Side-chain swaps in a nanobody against a bacterial acylphosphatase

The target, an acylphosphatase from Gammaproteobacteria: MSKVCIIAWVYGRVQGVGFRYTTQYEAKRLGLTGYAKNLDDGSVEVVACGEEGQVEKLMQWLKSGGPRSARVERVLSEPHHPSGELTDFRIR

The starting nanobody: EVQLVESGGGLVQAGGSLGLSCSASGLTGSIYYSGWYRQAPGKQREFVARIHRDGFTVYADTVKGRFTISRDNAKNTVYLQMNSLKPEDTAVYYCSSFVYGLGSYWGQGTLVTVSS

Predicted starting complex, target first:
Amino acid sequence: MSKVCIIAWVYGRVQGVGFRYTTQYEAKRLGLTGYAKNLDDGSVEVVACGEEGQVEKLMQWLKSGGPRSARVERVLSEPHHPSGELTDFRIR
Amino acid sequence: EVQLVESGGGLVQAGGSLGLSCSASGLTGSIYYSGWYRQAPGKQREFVARIHRDGFTVYADTVKGRFTISRDNAKNTVYLQMNSLKPEDTAVYYCSSFVYGLGSYWGQGTLVTVSS
């Protein structure tokens, strides 16, 4: 029922290992919109919007290590309000 | 409108220290994180340091142990303390902040020159 947005920053060995694509797949499977974006500090920024329970499932998946090809060391997350409309889950 | 203004740049000899600050004005939302970036002539801009709202900090490998990012939330100011400076640290240093609901903002930069 409730629709929420969360922004997260995922640190570790998370770039160049298919992390954004696998995150996109998981997010779409959960019915979420947003994006996964490589940042220049080596982290991946993930914005996910949708049904609160489904957003939480994605966040737990990230915290538990995400895809097996990655090594997630830390996930920081905050409530988020996107400046624009997010209608799909994109790689950025 | 959010504006970021860097200060503290200048000329310093190798081995020396310099402190940069970045003051934010016009904020209408919380800052998720702030960071420092630098661009040397003819090179791409590179990440230097970031500090998140909860205090978590991240540094580029090239500055770890020499640079320290910090902030004063009451003053909406972010600092970069640079020690053991090398000629390779010569660059224009930019601060950036990612603001809830608004996105990213950048300062116009401050020049740091490290001479041998």

Residues are numbered sequentially along each chain, without an antibody numbering scheme. All structures and binding effects described here were computed, and none was observed experimentally.

The site lay across the target's β-strands and neighboring loops. The strands offered the nonpolar surfaces of I7, W9, Y11 and L76, along with charged R74 and E78. One flanking loop carried acidic D40 and D41, and another carried H80 and H81 just beyond P79. The nanobody met this face with its three binding loops, CDR1 to CDR3, and part of its framework. A script chose the swaps, all in the nanobody, and each variant was compared with the baseline, the best design up to that point.

1. Y32F removed the hydroxyl from a CDR1 tyrosine that lay against target I7, W9 and E78 and hydrogen-bonded to target H80 and the P79 backbone. Predicted binding was sharply reduced, and the complex could not be modelled with confidence. Phenylalanine keeps the ring, so the hydroxyl's hydrogen bonds were probably what held this residue in place.

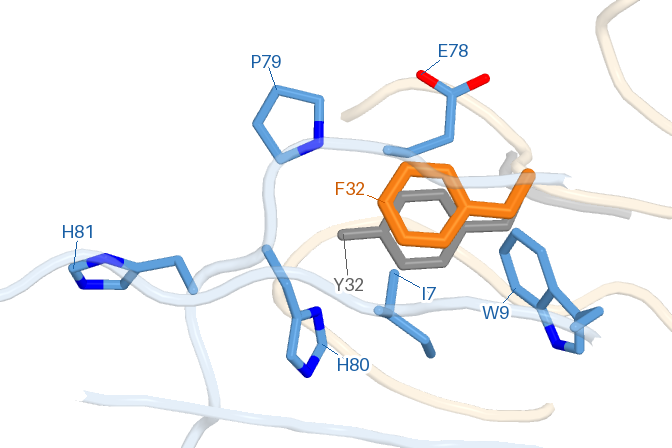
Y32F beside target I7, W9 and E78 to H81, with the old side chain gray, the new one orange and target residues blue. These views use one predicted model apiece and draw its polar contacts as dashes; the text goes by what most predictions agree on, which may be fewer bonds.

2. Y33H+F98W+S104D changed a CDR1 tyrosine resting on target W9, a CDR3 phenylalanine touching target I7 and W9, and a CDR3 serine with no lasting contact. The variant was superior by the score and became the baseline. H33 stayed on target W9, W98 reached target I7 and H80, and D104 remained out of contact. Binder Y32 gained packing on target P79 but gave up its bond to H80. The larger tryptophan may have filled that edge of the site better, though no swap could be credited individually.

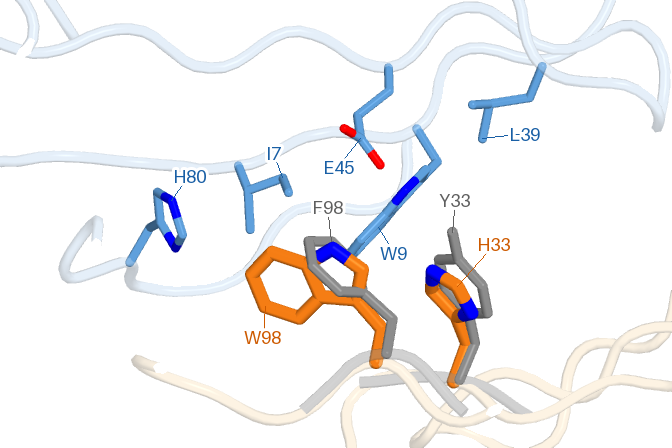
F98W and Y33H near target I7, W9, L39, E45 and H80.

3. D54M+F56Y altered CDR2, where D54 grazed target L76 and F56 covered target Y11, R74 and L76. The pair was expected to enhance affinity, and both swaps were carried forward. Y56 kept the same three partners, M54 only brushed target E78, and binder Y32 lost its packing on target P79. These contacts explained little, although removing a negative charge near target L76 and E78 may have helped.

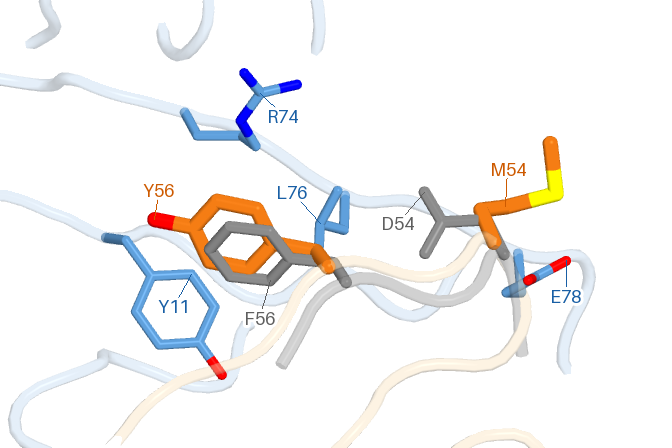
F56Y and D54M with target Y11, R74, L76 and E78.

4. R50K+R53F+Y100P replaced two CDR2 arginines, salt-bridged to target D41 and E78 respectively, and a CDR3 tyrosine lying on target H80 and H81. This variant was far inferior by the score and gave no reliable binding geometry. Lysine keeps the charge with less reach, phenylalanine cannot form a salt bridge, and proline restricts the backbone. Any of these could have contributed.

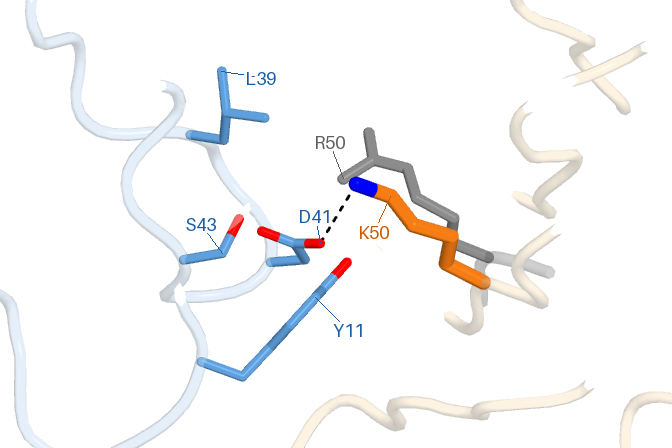
R50K near target Y11, L39, D41 and S43.

5. Y32R+Y56G+G101D involved the tyrosine bonded to the target's P79 backbone, the tyrosine over target Y11, R74 and L76, and a CDR3 glycine skimming target H81. A large drop in affinity was predicted, with no dependable placement of the nanobody. Losing two packed rings at once was a plausible cause, but the effect of the new charges could not be separated from it.

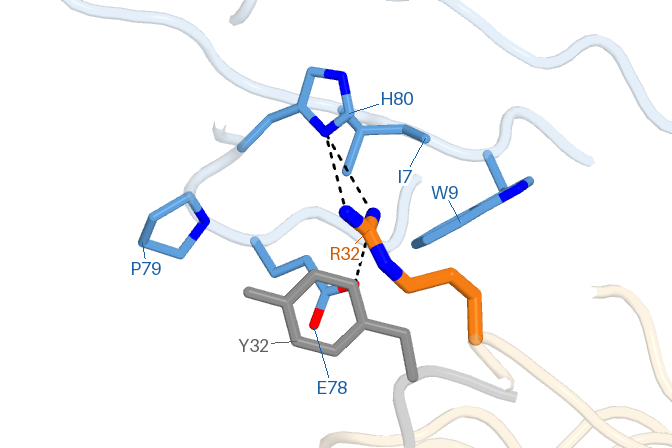
Y32R with target I7, W9, E78, P79 and H80.

6. Y32F was tried on the current baseline, where Y32 still touched target I7, W9 and E78 but hydrogen-bonded only to the P79 backbone. Predicted binding again fell steeply, and the model settled on no clear arrangement. With the bond to target H80 already absent, this pointed to the backbone bond as the important one. A backbone partner has little freedom to move, so such a bond can position a side chain precisely.

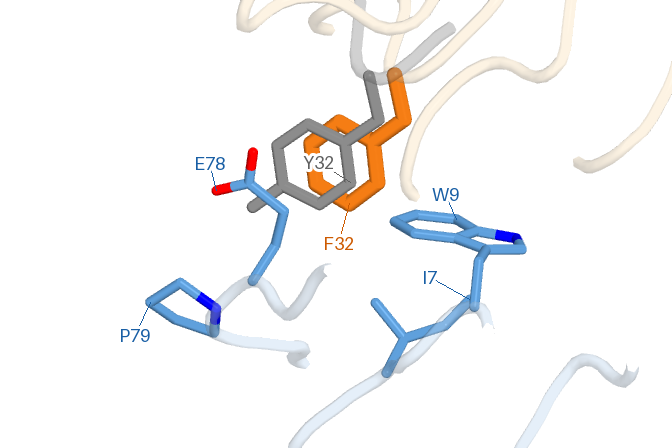
Y32F among target I7, W9, E78 and P79.

7. H52F replaced a CDR2 histidine that sat among target W9, Y11 and L76 and hydrogen-bonded to Y11. The swap was expected to reduce affinity greatly, and no trustworthy complex emerged. Although the surroundings were largely nonpolar, phenylalanine is bulkier and has no ring nitrogens for hydrogen bonding. The position seemed to need a compact ring with a polar edge.

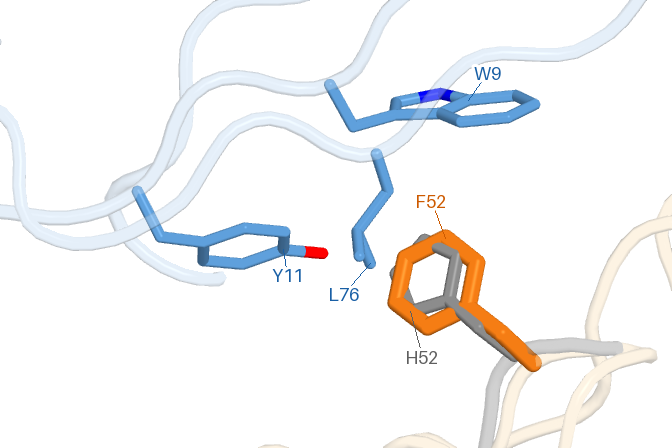
H52F next to target W9, Y11 and L76.

8. H33M+V58M+Y100Q changed the histidine on target W9, a CDR2 valine on target Y11 and the tyrosine on target H80 and H81. By the score, the result was much inferior, and its docking was uncertain. Flexible chains had replaced two rings and a short branched side chain, perhaps loosening the fit against the target's aromatic residues. The individual effects were unresolved.

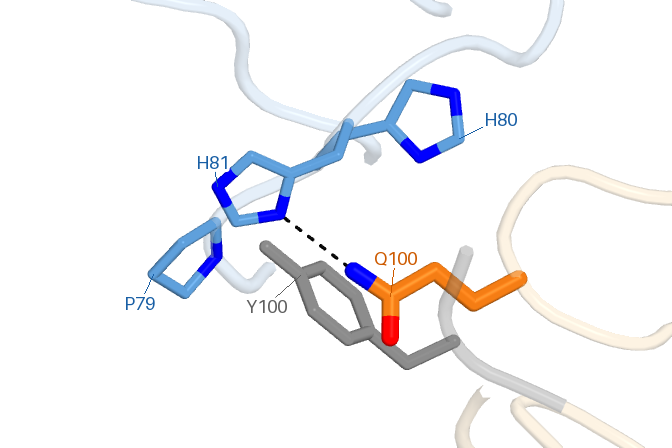
Y100Q beside target P79, H80 and H81.

9. H33Y+Y56K+W98P restored the original tyrosine beside target W9 and replaced both the ring over target Y11, R74 and L76 and the tryptophan on target I7 and H80. Predicted binding was greatly reduced. The nanobody shifted, with Y33 touching target W9 and L39, K56 retaining only target L76, and P98 making no stable contact. Binder Y32 lost its bond to the target's P79 backbone, binder H52 its packing on target Y11, and binder Y100 its packing on target H81. Removing two broad rings and placing a positive charge near target R74 probably unsettled the whole interface.

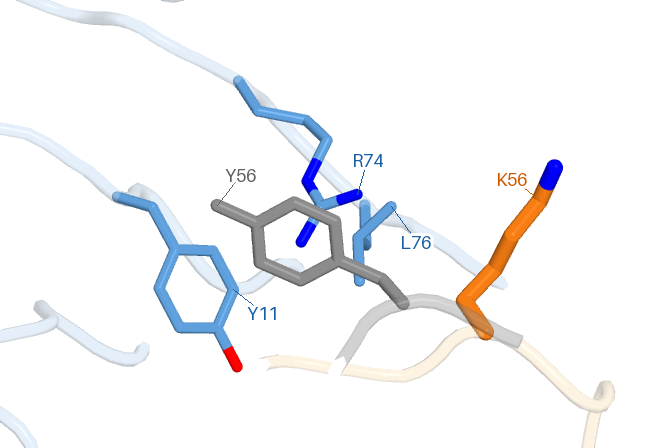
Y56K with target Y11, R74 and L76.

10. Y32F+Y56F took the hydroxyls from the tyrosine bonded to the target's P79 backbone and the tyrosine covering target Y11, R74 and L76. The expected loss of affinity was large, and the nanobody's position could not be established. Y32F alone had done the same, so this said little about position 56.

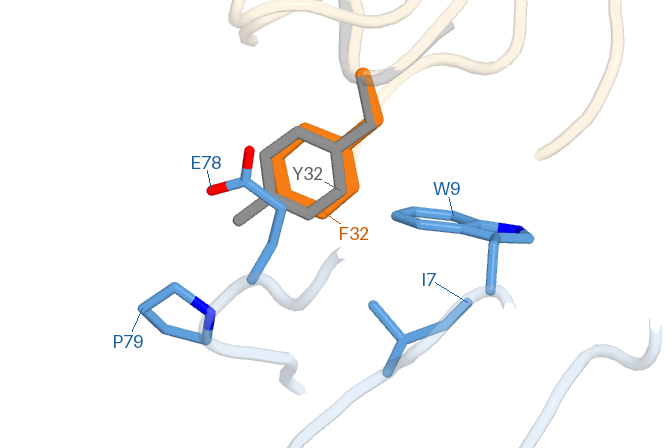
Y32F against target I7, W9, E78 and P79.

11. Y100S put a small polar residue in place of the CDR3 ring lying on target H80 and H81. Predicted binding was improved, and the swap joined the baseline. S100 only grazed target H81, while binder Y32 regained packing on target P79. The bulky ring was evidently dispensable, and removing it may have let Y32 seat more closely. A residue can touch the target without being the best choice for its position.

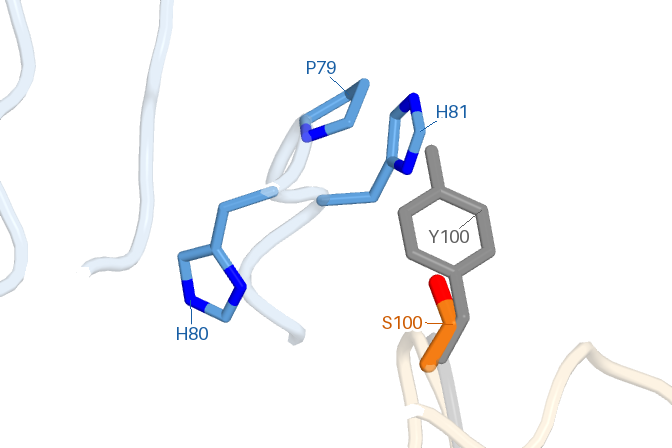
Y100S near target P79, H80 and H81.

12. R50P replaced the arginine that leaned on target D41 and formed a salt bridge with it. The variant scored as far inferior, without a credible bound structure. Proline cannot pair with an acidic side chain and may also have distorted the nanobody's backbone, so the loss could not be assigned to charge alone.

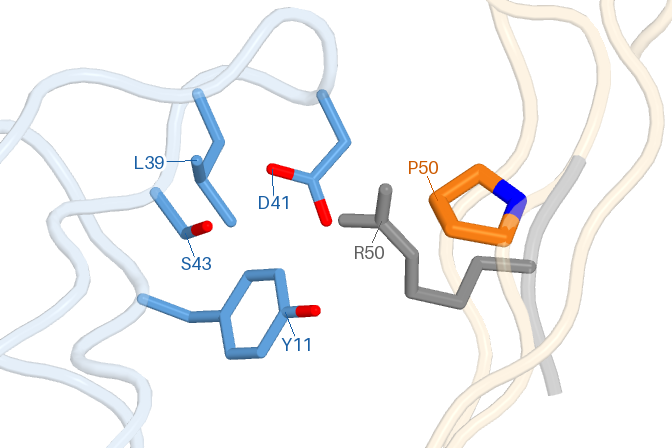
R50P, laid onto the earlier design's pose, with target Y11, L39, D41 and S43.

13. Y32D+S100Q+G101A changed the tyrosine packed on target I7, W9, E78 and P79, along with two CDR3 residues at the fringe of target H81 and, for G101, S83. Affinity was expected to fall substantially, and the modelled complex was unreliable. Aspartate lacked the ring and the reach of tyrosine and brought a negative charge near target E78. That seemed sufficient, although the larger CDR3 side chains may have added to the loss.

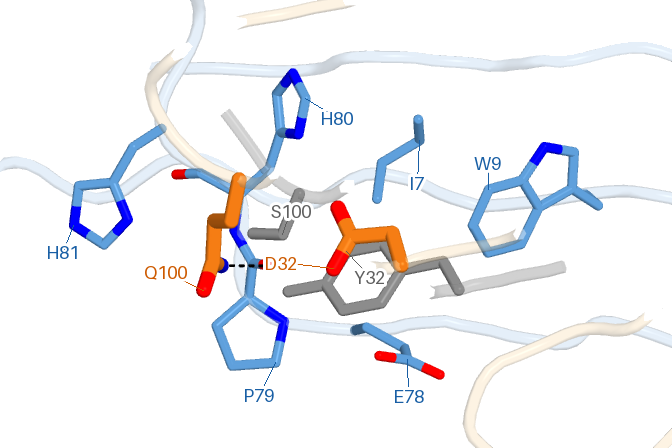
Y32D and S100Q with target I7, W9 and E78 to H81.

14. R53F+Y56A+S100R replaced the arginine paired with target E78, the ring over target Y11, R74 and L76, and the serine near target H81. Predicted binding was heavily reduced, leaving no well-defined complex. CDR2 had given up both a salt-bridging group and a broad packing surface, while position 100 became bulky again. Which mattered most was unclear.

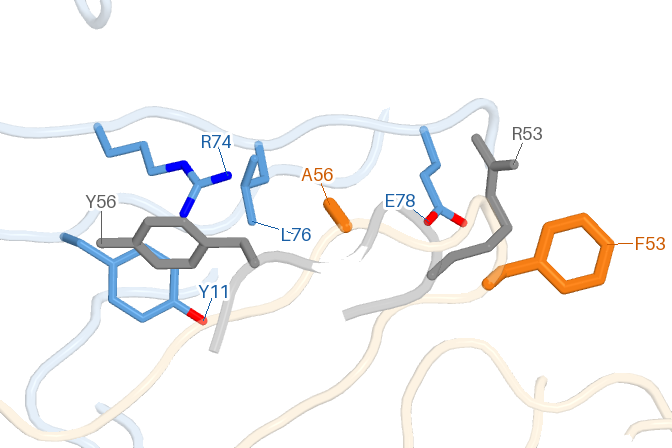
Y56A and R53F beside target Y11, R74, L76 and E78.

15. Y32W+M54D enlarged the ring bonded to the target's P79 backbone and restored aspartate where methionine now rested on target L76. The score placed this variant far below the baseline, and its binding geometry stayed unresolved. Tryptophan can donate a hydrogen bond, but from a different place on a wider ring, so it probably could not mimic tyrosine. The second swap kept that reading tentative.

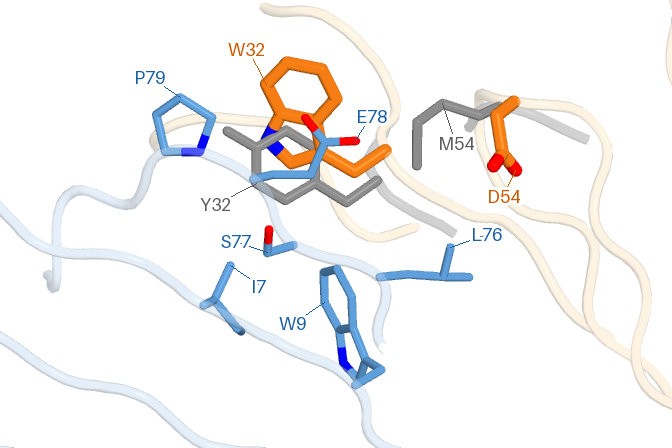
Y32W and M54D near target I7, W9 and L76 to P79.

16. M54D alone replaced the methionine on target L76. It was expected to reduce affinity, though less severely than the preceding pair. D54 formed a salt bridge with target R74, but the contact with L76 was gone and binder R53 no longer packed on target E78. An exposed salt bridge often gains little because both partners must shed water, and here it apparently did not repay the lost packing. This supported a contribution from methionine in variant 3.

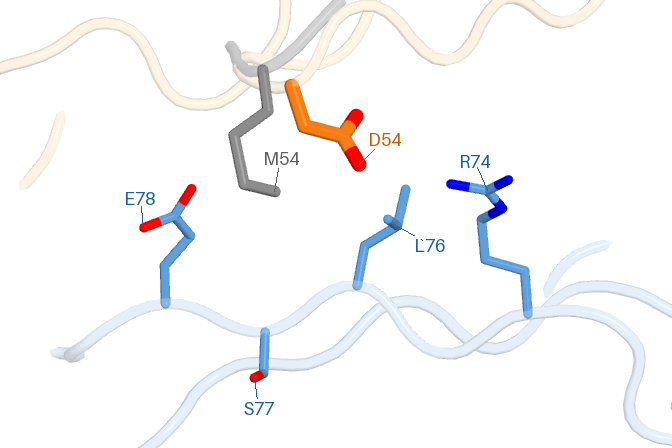
M54D with target R74, L76, S77 and E78.

17. H33K+Y56Q+V58F changed the histidine on target W9, the tyrosine over target Y11, R74 and L76, and the valine on target Y11. The combination was inferior by the score. K33 still touched target W9, Q56 kept only target L76, and F58 covered target Y11 and L76. Binder R45 gained a salt bridge with target D40 as binder F47 lost contact with it, and binder W98 reached target W9. The new ring at 58 may have partly compensated for the one removed at 56.

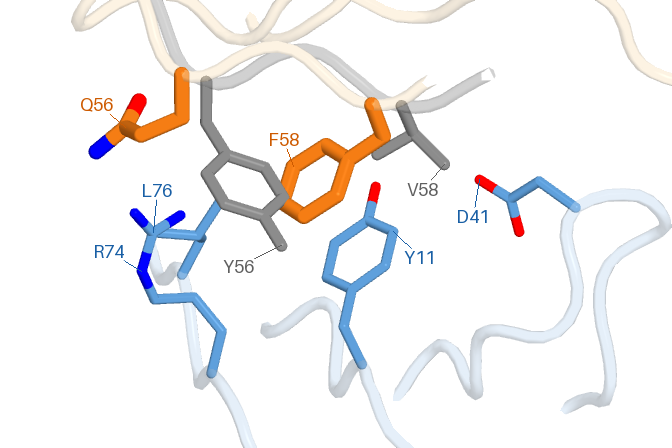
Y56Q and V58F among target Y11, D41, R74 and L76.

18. Y32Q put a flexible amide in place of the ring that touched target I7, W9, E78 and P79 and bonded to the P79 backbone. Predicted binding was much reduced. Q32 retained only target W9 and did not make the backbone bond. A polar group without tyrosine's length and flat surface appeared insufficient.

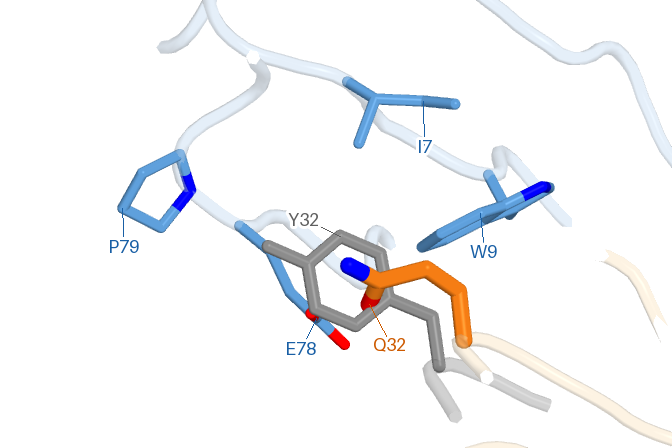
Y32Q beside target I7, W9, E78 and P79.

19. Y32F+Y56F was repeated with serine at position 100, removing hydroxyls from the tyrosines at target P79 and over target Y11, R74 and L76. The pair was expected to reduce affinity greatly. This time contacts could be read: F56 kept its partners, but F32 lay on target W9, L76, S77 and E78, without I7, P79 or the backbone bond. Binder W98 gained target W9, binder W98 and S100 hydrogen-bonded to target E78, and binder R53 lost its packing there. Without its hydroxyl, the ring at 32 seemed to slide, and the new contacts did not compensate.

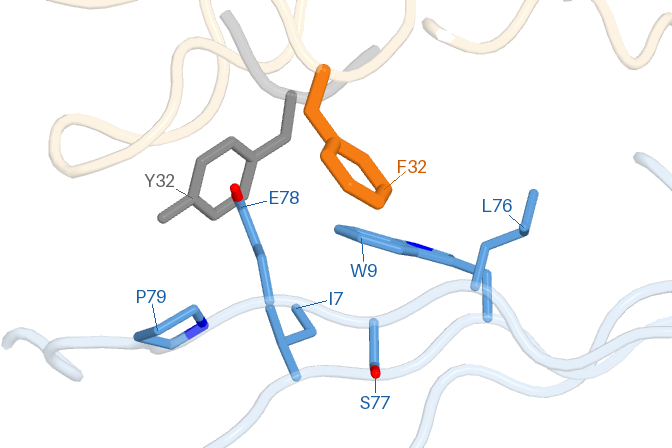
Y32F with target I7, W9 and L76 to P79.

The best design overall was variant 11, carrying Y33H+D54M+F56Y+F98W+Y100S+S104D. Its predicted binding was greatly improved over the start, and its interface was modelled with confidence.

Its sequence: EVQLVESGGGLVQAGGSLGLSCSASGLTGSIYHSGWYRQAPGKQREFVARIHRMGYTVYADTVKGRFTISRDNAKNTVYLQMNSLKPEDTAVYYCSSWVSGLGDYWGQGTLVTVSS

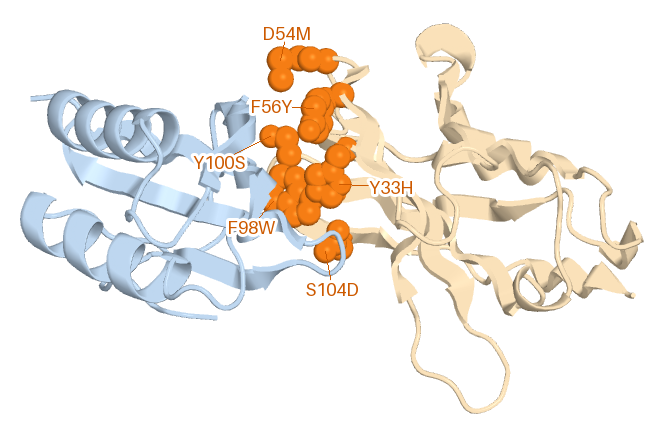
The final complex, with the target pale blue, the nanobody pale orange and side chains that differ from the start as orange spheres.

The predictions most clearly favored tyrosine at binder position 32, with its ring on target I7, W9, E78 and P79 and a hydrogen bond to the P79 backbone. They also favored histidine over phenylalanine at 52, packed among target W9, Y11 and L76 and bonded to Y11. Nonpolar methionine was preferred to aspartate at 54, beside target L76, and small serine to tyrosine at 100.

Other preferences were less certain because they came from combined swaps. These included an aromatic ring at 56 over target Y11, R74 and L76, tryptophan at 98 on target I7 and H80, histidine at 33 on target W9, and valine at 58 on target Y11. On the acidic flanks, the best design kept arginines at 50 and 53 for target D41 and E78, with its untested framework residues Y37 and F47 against the target's D40 loop.

The predictions argued against any tested replacement of binder Y32, against proline at 50, and against stripping the rings from 56 and 98 together. They favored keeping close packing across the target's strands, with precisely placed hydrogen bonds, over trading that packing for new salt bridges at the edges.